# Editing a minibinder against 7,8-dihydroneopterin aldolase

Target, 7,8-dihydroneopterin aldolase: MISSNQDAAKTESEAVYTIRMMNCAFFAHHGVFDEEHKLGQRFYVDAILDVDPGNALENDDIDGTVHYGIAFAVIQDIITGRQRYLIETLALDVAKALAARFPQVKRAEITVRKPNAPVPGVLDHVEVTVVYPQ

Starting binder: GRKERRELLLALLRNHQRKAKAEMARVKANGGEPPDEDAPYAMYEEELAEFIAMIEEFIAEAEAQQ

Backbone model:
């Protein structure tokens, strides 16, 4: 029997659970300076994915959820592929790619960390966060 | 302007240099190998030395610009 309290399930979010892939590391050559394009550096990515698995959790069905290895490969392909000037753009690229690859992903929150940014001063890194869809 | 862009580039390069040299000390202490897969540069000693030399060349070039 389906519960008569379906009104409580009519939240704005369609997601049932969250996957957090934290501190994914890649060597890449993004930035606005030619020197950055030649040198490269490590970029770090956090991906927080809100997933609607349908019946996959009830059925223990790995095909109905998001496979972490495939998600990592999607992130890697974006980060190590086309060079971008802005890490904001890079984060959006990752978010869109994950949402396109995994229809179950209803919201992707992507953070990109850049350790060596053109900032006069002492700080550990610069990071930006993009949420898709907005 | 041009002076501000040069100063921003130097800030980036000097931070890169500082971090790379700190990593070189760790690599040398670890027999010339990066300490782990997620070390900041993940380079063997010879590769990291070449990388640091490139950073220093870029710093010298940027400092020579007026």
């Amino acid at each position: 029997m389906i519960s008569s309290n379906q009104d409580a399930a009519k939240t704005e979010s369609e997601a049932v659970y969250t996957i957090r892939m934290m501190n994914c590391a890649f060597f890449a050559h993004h930035g606005v300076f030619d020197e950055e394009h030649k040198l490269g550096q490590r970029f770090y990515v956090d991906a927080i994915l809100d997933v609607d698995p349908g019946n996959a959790l009830e059925n223990d069905d790995i095909d109905g959820t998001v496979h972490y290895g495939i998600a990592f490969a999607v992130i890697q392909d974006i980060i190590t592929g086309r060079q971008r000037y802005l890490i904001e753009t890079l984060a959006l690229d990752v978010a869109k790619a994950l949402a396109a690859r995994f229809p179950q992903v209803k919201r992707a929150e992507i953070t990109v960390r850049k350790p060596n940014a053109p900032v006069p001063g002492v700080l550990d890194h610069v990071e930006v966060t993009v949420v898709y869809p907005q | 302007g041009r002076k501000e862009r040069r100063e921003l580039l130097l800030a980036l390069l000097r931070n890169h240099q500082r971090k790379a040299k700190a990593e070189m000390a760790r690599v040398k202490a670890n027999g010339g190998e990066p300490p782990d897969e997620d070390a900041p540069y993940a380079m063997y000693e010879e590769e990291l030395a070449e990388f640091i030399a490139m950073i220093e060349e870029f710093i010298a070039e940027a400092e020579a610009q007026q």

All structures and binding outcomes here were predicted by computation, not measured.

Round 1. H16Y/A42G in the binder was expected to raise affinity for the target. On the first helix, His16 had hydrogen-bonded to the target's Gly40 backbone and Asn116. Tyr16 kept the Gly40 bond and spread its larger ring over Leu39, Gly40, Gln41 and Asn116. Loop residue 42 had little contact either way, so the tyrosine was the likelier contributor. Both edits entered the baseline, the best design so far.

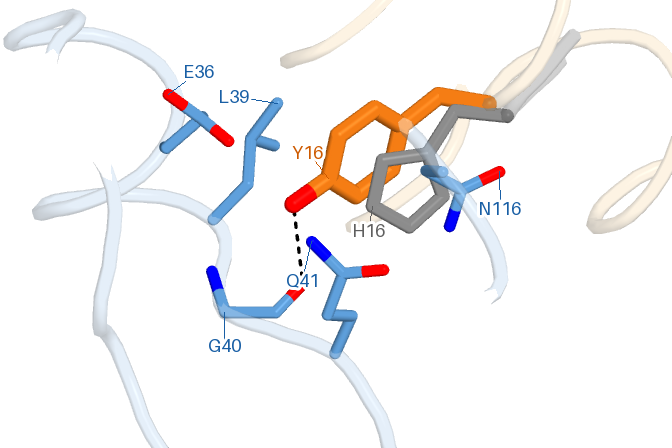
H16Y beside target Leu39, Gly40, Gln41 and Asn116, with the old side chain gray, the new one orange and target residues blue. In every panel, a dashed line is a polar contact in that particular model; the text counts only contacts that most of the models share.

Round 2. After L13R, the binder likely bound far more loosely. Leu13, on the first helix, had rested against the target's Glu35. Arginine might have paired with that acid, but no reliable binding pose emerged, perhaps because the long side chain did not fit. The baseline kept leucine.

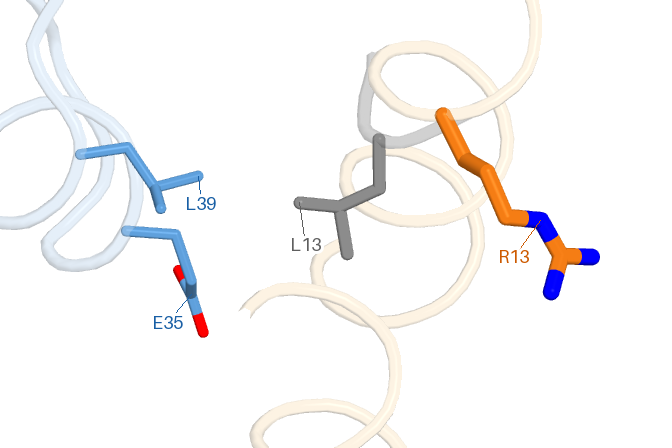
L13R with target Glu35 and Leu39.

Round 3. With N15S, the complex seemed more tightly bound. Asn15, on the first helix, had hydrogen-bonded to the target's Asn116 and Pro115 backbone. Serine lost the Pro115 bond but kept the other, while the binder's Tyr16 gained hydrogen bonds to target Gln41 and Asn116. The shorter side chain may have let the helix settle more snugly. Ser15 joined the baseline.

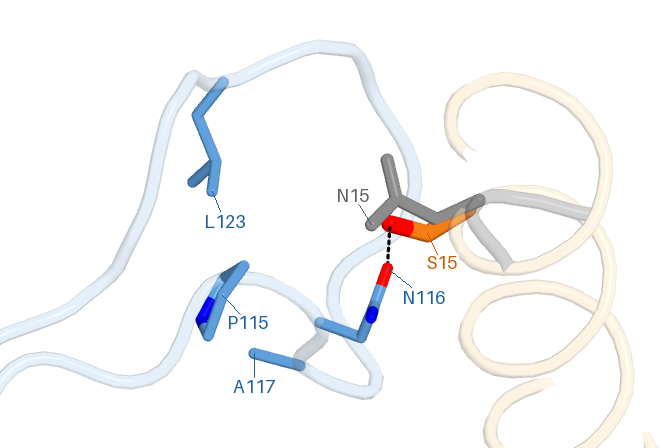
N15S with target Pro115 and Asn116.

Round 4. L12P/L13F/Y16L was expected to lower affinity sharply, and gave no dependable pose. Leu12 had lain among the target's Phe33, Glu36 and Asn116 to Pro118. Proline tends to break a helix, leucine could not supply Tyr16's side-chain hydrogen bonds, and phenylalanine added bulk near target Glu35. Any of these could have been responsible, and none was kept.

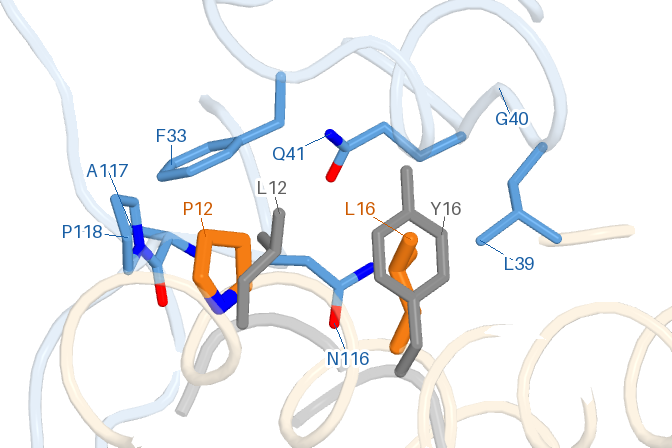
Y16L and L12P laid onto the earlier design's pose, with target Phe33, Leu39, Asn116 and Pro118.

Round 5. After K19R/D38V/M54F, binding was likely looser. Arg19 preserved the lysine's hydrogen bonds to the target backbone at Pro115 and Asp124, and Phe54, on the second helix, still touched target Leu39. The clearest loss was in the binder's loop, where uncharged Val38 gave up the aspartate's salt bridge and backbone hydrogen bond to target Arg42. The baseline stood.

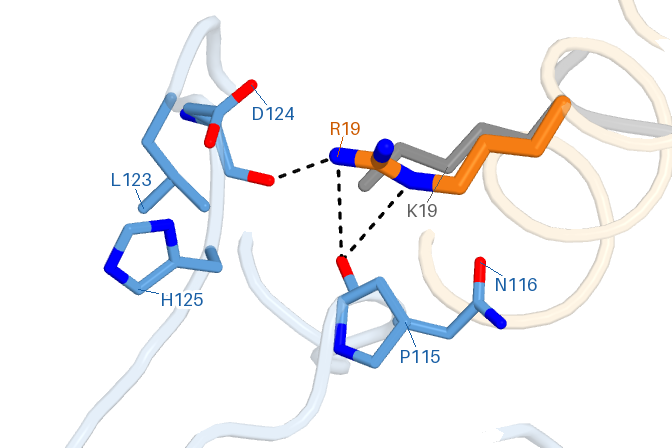
K19R with target Pro115 and Asp124.

Round 6. With R18I/Y41W, the complex seemed more loosely bound. Arg18 had only grazed the target, but Tyr41 in the loop had lain against target Ala25, Phe26, Phe27 and Arg42. Of these, tryptophan retained only Phe27, although it bonded to the Gly40 backbone. The binder's Glu23 also lost its salt bridge to target Arg42, suggesting that the larger ring had disturbed its surroundings. Both edits were dropped.

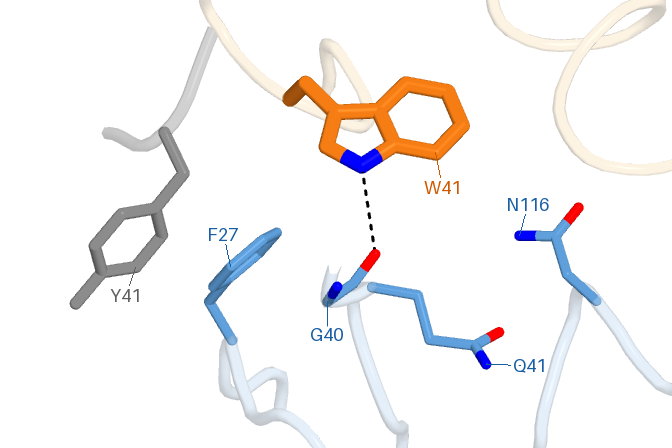
Y41W with target Phe27, Gly40 and Gln41, the old binder laid onto the new pose.

Round 7. L12R/F51Y was predicted to weaken binding greatly. Arg12 formed a salt bridge with the target's Glu36, but brought positive charge near Lys114 and lost leucine's packing against Asn116 and Ala117. On the second helix, Tyr51 bonded to the target's Gly40 backbone, while Tyr16 lost its own bond there. The new polar contacts apparently did not repay what they displaced, and the baseline was unchanged.

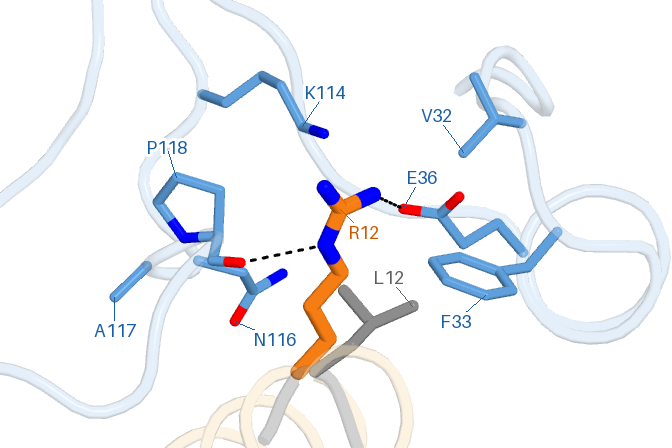
L12R with target Phe33, Glu36, Lys114 and Pro118.

Round 8. After L9F/R18E/P40V, the binder likely held on far more weakly. Phe9 touched the target's Phe33 and Glu35 just as leucine had, Glu18 made no lasting contact, and Val40 in the loop gained contacts with target Arg42 and Pro115. Elsewhere, the binder's Lys19 lost its bond to target Pro115, and Glu23 its salt bridge to target Arg42. These mixed changes did not explain so large a drop. No edit was retained.

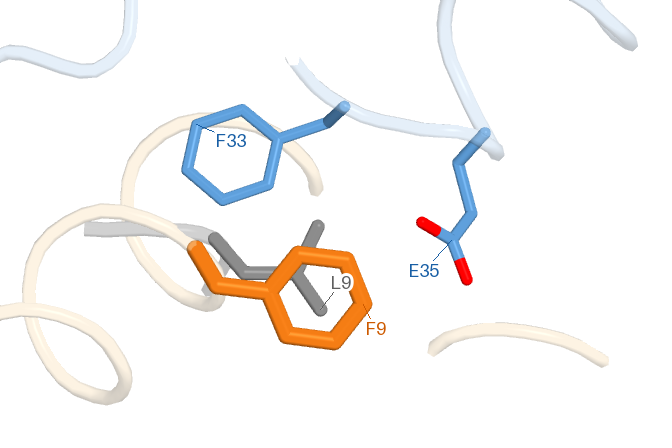
L9F with target Phe33 and Glu35.

Round 9. With E37V/D38Y/M54L, the complex seemed more tightly bound. Tyr38 surrendered the aspartate's salt bridge to target Arg42, but lay across the strand residues Asn23, Ala25 and Tyr44, hydrogen-bonding to Asn23 and Tyr44. Val37 made a backbone bond to target Arg42, and Leu54 took over methionine's contact with target Leu39. A broad ring plausibly suited the strand surface, though no edit was tested alone. All three entered the baseline.

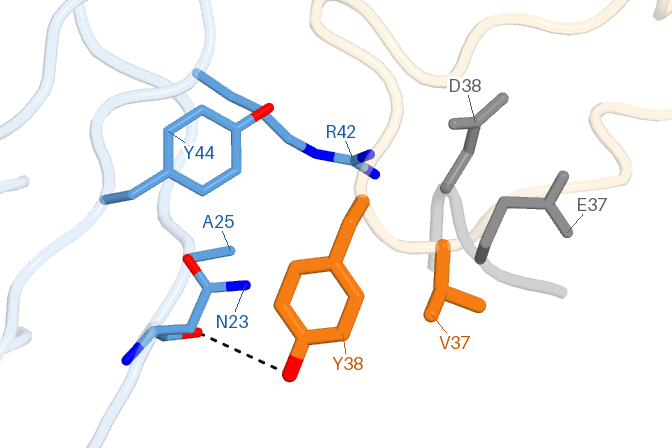
D38Y and E37V with target Asn23, Ala25, Arg42 and Tyr44.

Round 10. A11I/L13F/Y38V was expected to reduce affinity steeply. On the first helix, Ile11 added contact with the target's Pro118 and Phe13 with its Leu39, but Tyr16 lost its packing on target Gly40 and Gln41, as though the extra bulk had shifted the helix. Val38 kept only the tyrosine's packing on target Tyr44. Either effect could have mattered, and the baseline stayed.

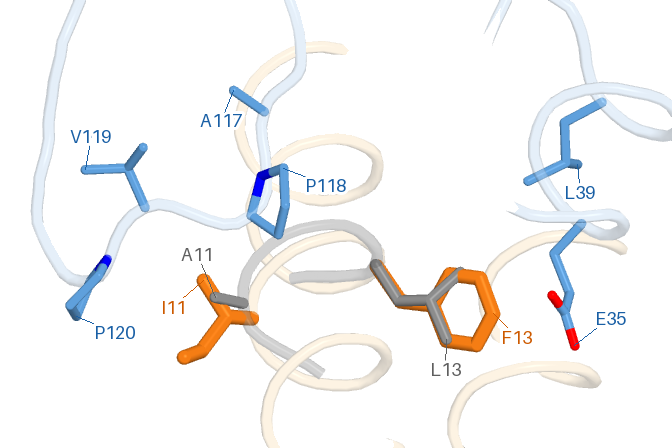
A11I and L13F with target Glu35, Leu39 and Pro118 to Pro120.

Round 11. After L8M/L9P/Y16H, binding was likely much looser, with no trustworthy pose. Leu8 had touched the target's Pro118, and Leu9 its Phe33 and Glu35. Histidine at position 16 had been compatible with a pose in the starting design, so a helix-disrupting Pro9 was a natural suspect. The edits were discarded.

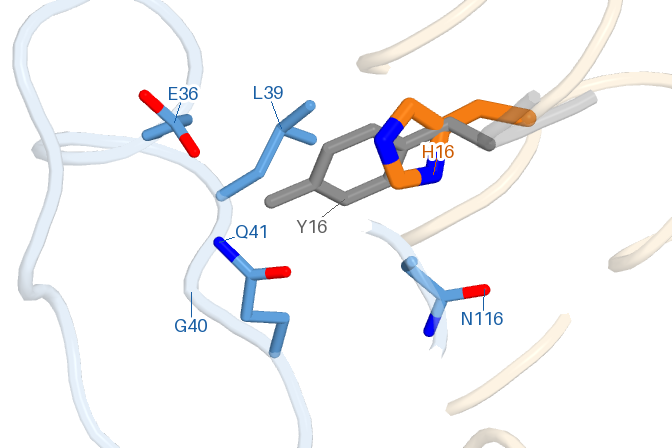
Y16H with target Leu39, Gly40, Gln41 and Asn116.

Round 12. With S15N/Y16H, which restored both starting residues, the complex seemed more loosely bound. Asn15 regained its bond to the target's Pro115 backbone, but His16 only touched Asn116, losing the tyrosine's reach to Leu39, Gly40 and Gln41. This supported the value of Ser15 and Tyr16 as a pair, and both stayed in the baseline.

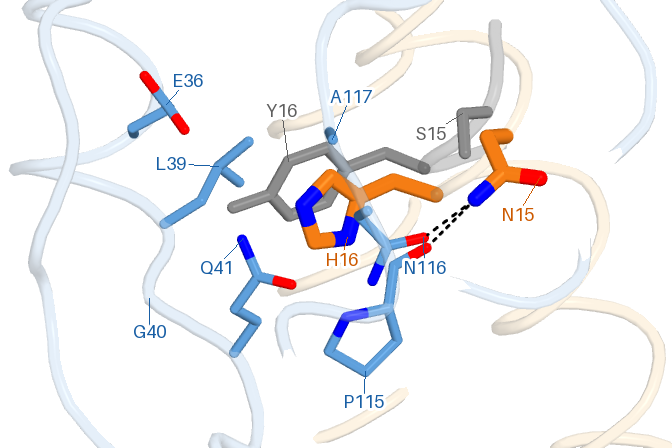
Y16H and S15N with target Leu39, Gly40, Gln41, Pro115 and Asn116.

Round 13. L9Y/L12F/F58Y was expected to lower affinity. Tyr9 added a hydrogen bond to the target's Glu35, Phe12 touched the same residues as leucine, and Tyr58, on the second helix, lost contact with target Lys38. The contacts offered no clear cause, although the larger side chains may have fitted less well. The baseline was retained.

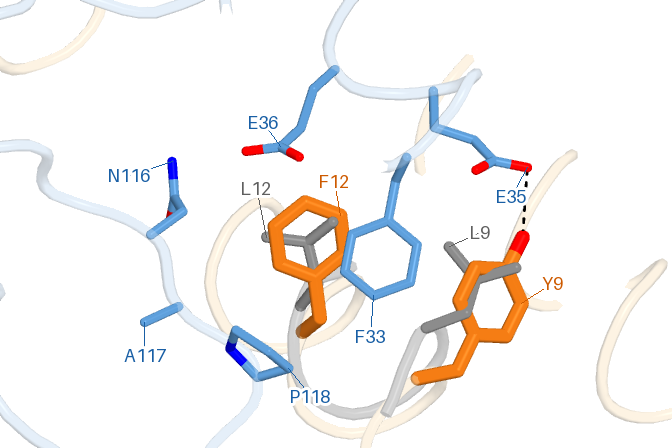
L12F and L9Y with target Phe33, Glu35, Glu36 and Pro118.

Round 14. After V37E/E61K, the binder likely bound as before. Glu37 held the target's Arg42 through its backbone, as valine had, and position 61 on the second helix made no steady contact. A bond made by the main chain can survive a change of side chain, so Val37 itself probably contributed little in round 9. The baseline did not change.

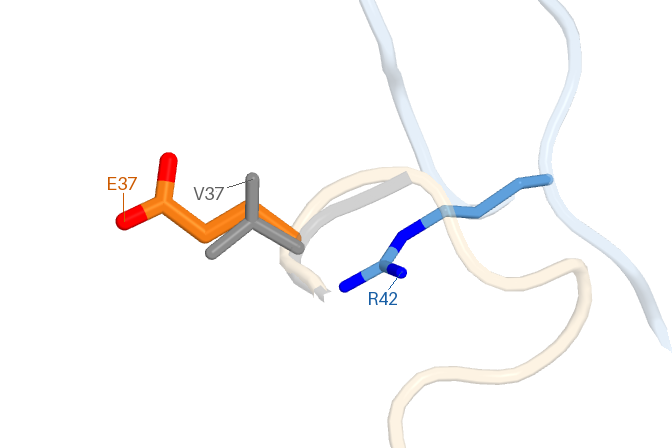
V37E with target Arg42.

Round 15. With L9A/D36E, the complex seemed less tightly bound. Ala9 still touched the target's Phe33 but no longer reached Glu35. In the loop, Glu36 made no steady contact, while Val37 lost its bond to target Arg42 and Tyr38 its packing on target Asn23. The cost could have come from either the helix or the loop, and neither edit was adopted.

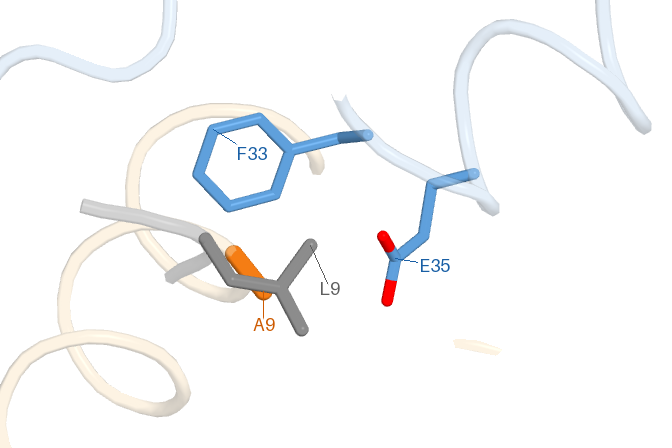
L9A with target Phe33 and Glu35.

Round 16. L13Y was expected to lower affinity greatly. Tyrosine gained a hydrogen bond to the target's Glu35, yet the binder's Leu9, Tyr16 and Phe58 lost packing on target Glu35, Gly40 and Lys38, respectively. Together with the arginine and phenylalanine variants, this suggested little room for anything larger than leucine, which was kept.

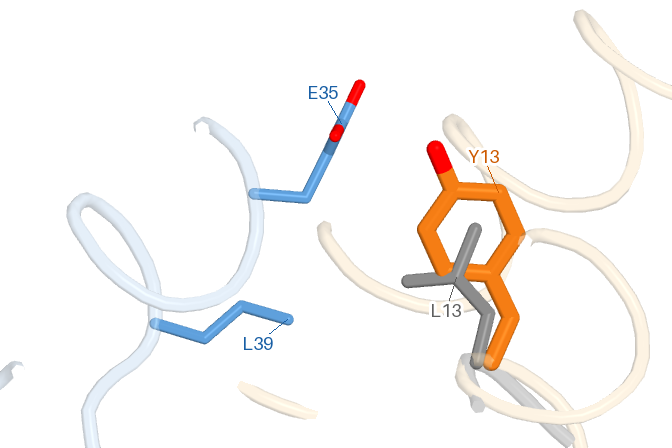
L13Y with target Glu35 and Leu39.

The best design was the baseline from round 9, carrying N15S/H16Y/E37V/D38Y/A42G/M54L. It was predicted to bind far better than the start, with a confidently modelled interface.

Final binder: GRKERRELLLALLRSYQRKAKAEMARVKANGGEPPDVYAPYGMYEEELAEFIALIEEFIAEAEAQQ

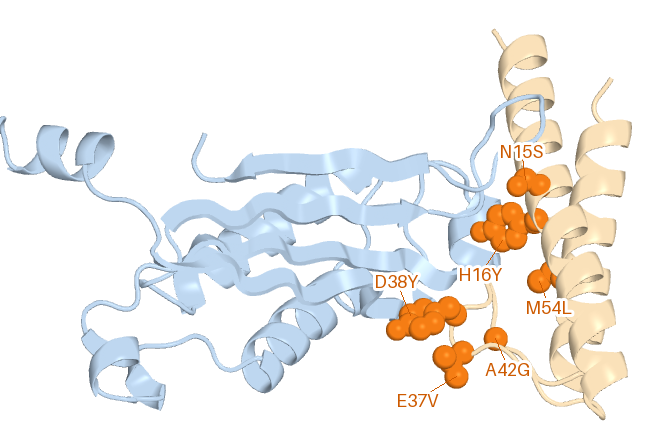
The final complex, with the target pale blue, the binder pale orange and the side chains that differ from the start as orange spheres.

Against this target, the predictions favored an unbroken first helix with leucines at 8, 9, 12 and 13, covering the target's Phe33, Glu35, Glu36 and Pro118. Further along, they favored a small polar Ser15 against target Asn116, beside a Tyr16 that both packed and hydrogen-bonded from target Leu39 to Gln41. The binder's Lys19 reached the target backbone at Leu123 and Asp124.

In the binder's loop, the best design laid Tyr38 over the target's Asn23, Ala25 and Tyr44 and used its main chain to bond to Arg42 and Tyr44, leaving some freedom of side chain at position 37. On the second helix, hydrophobic Phe51, Leu54, Ile55 and Phe58 surrounded target Leu39.

The predictions argued most directly against larger residues at binder position 13. Designs with proline in the first helix, arginine or phenylalanine at 12, a replacement for Leu9, valine at 38 or tryptophan at 41 also fared worse, though always alongside other edits. A new hydrogen bond or salt bridge was generally not favored when it came at the expense of the surrounding packing.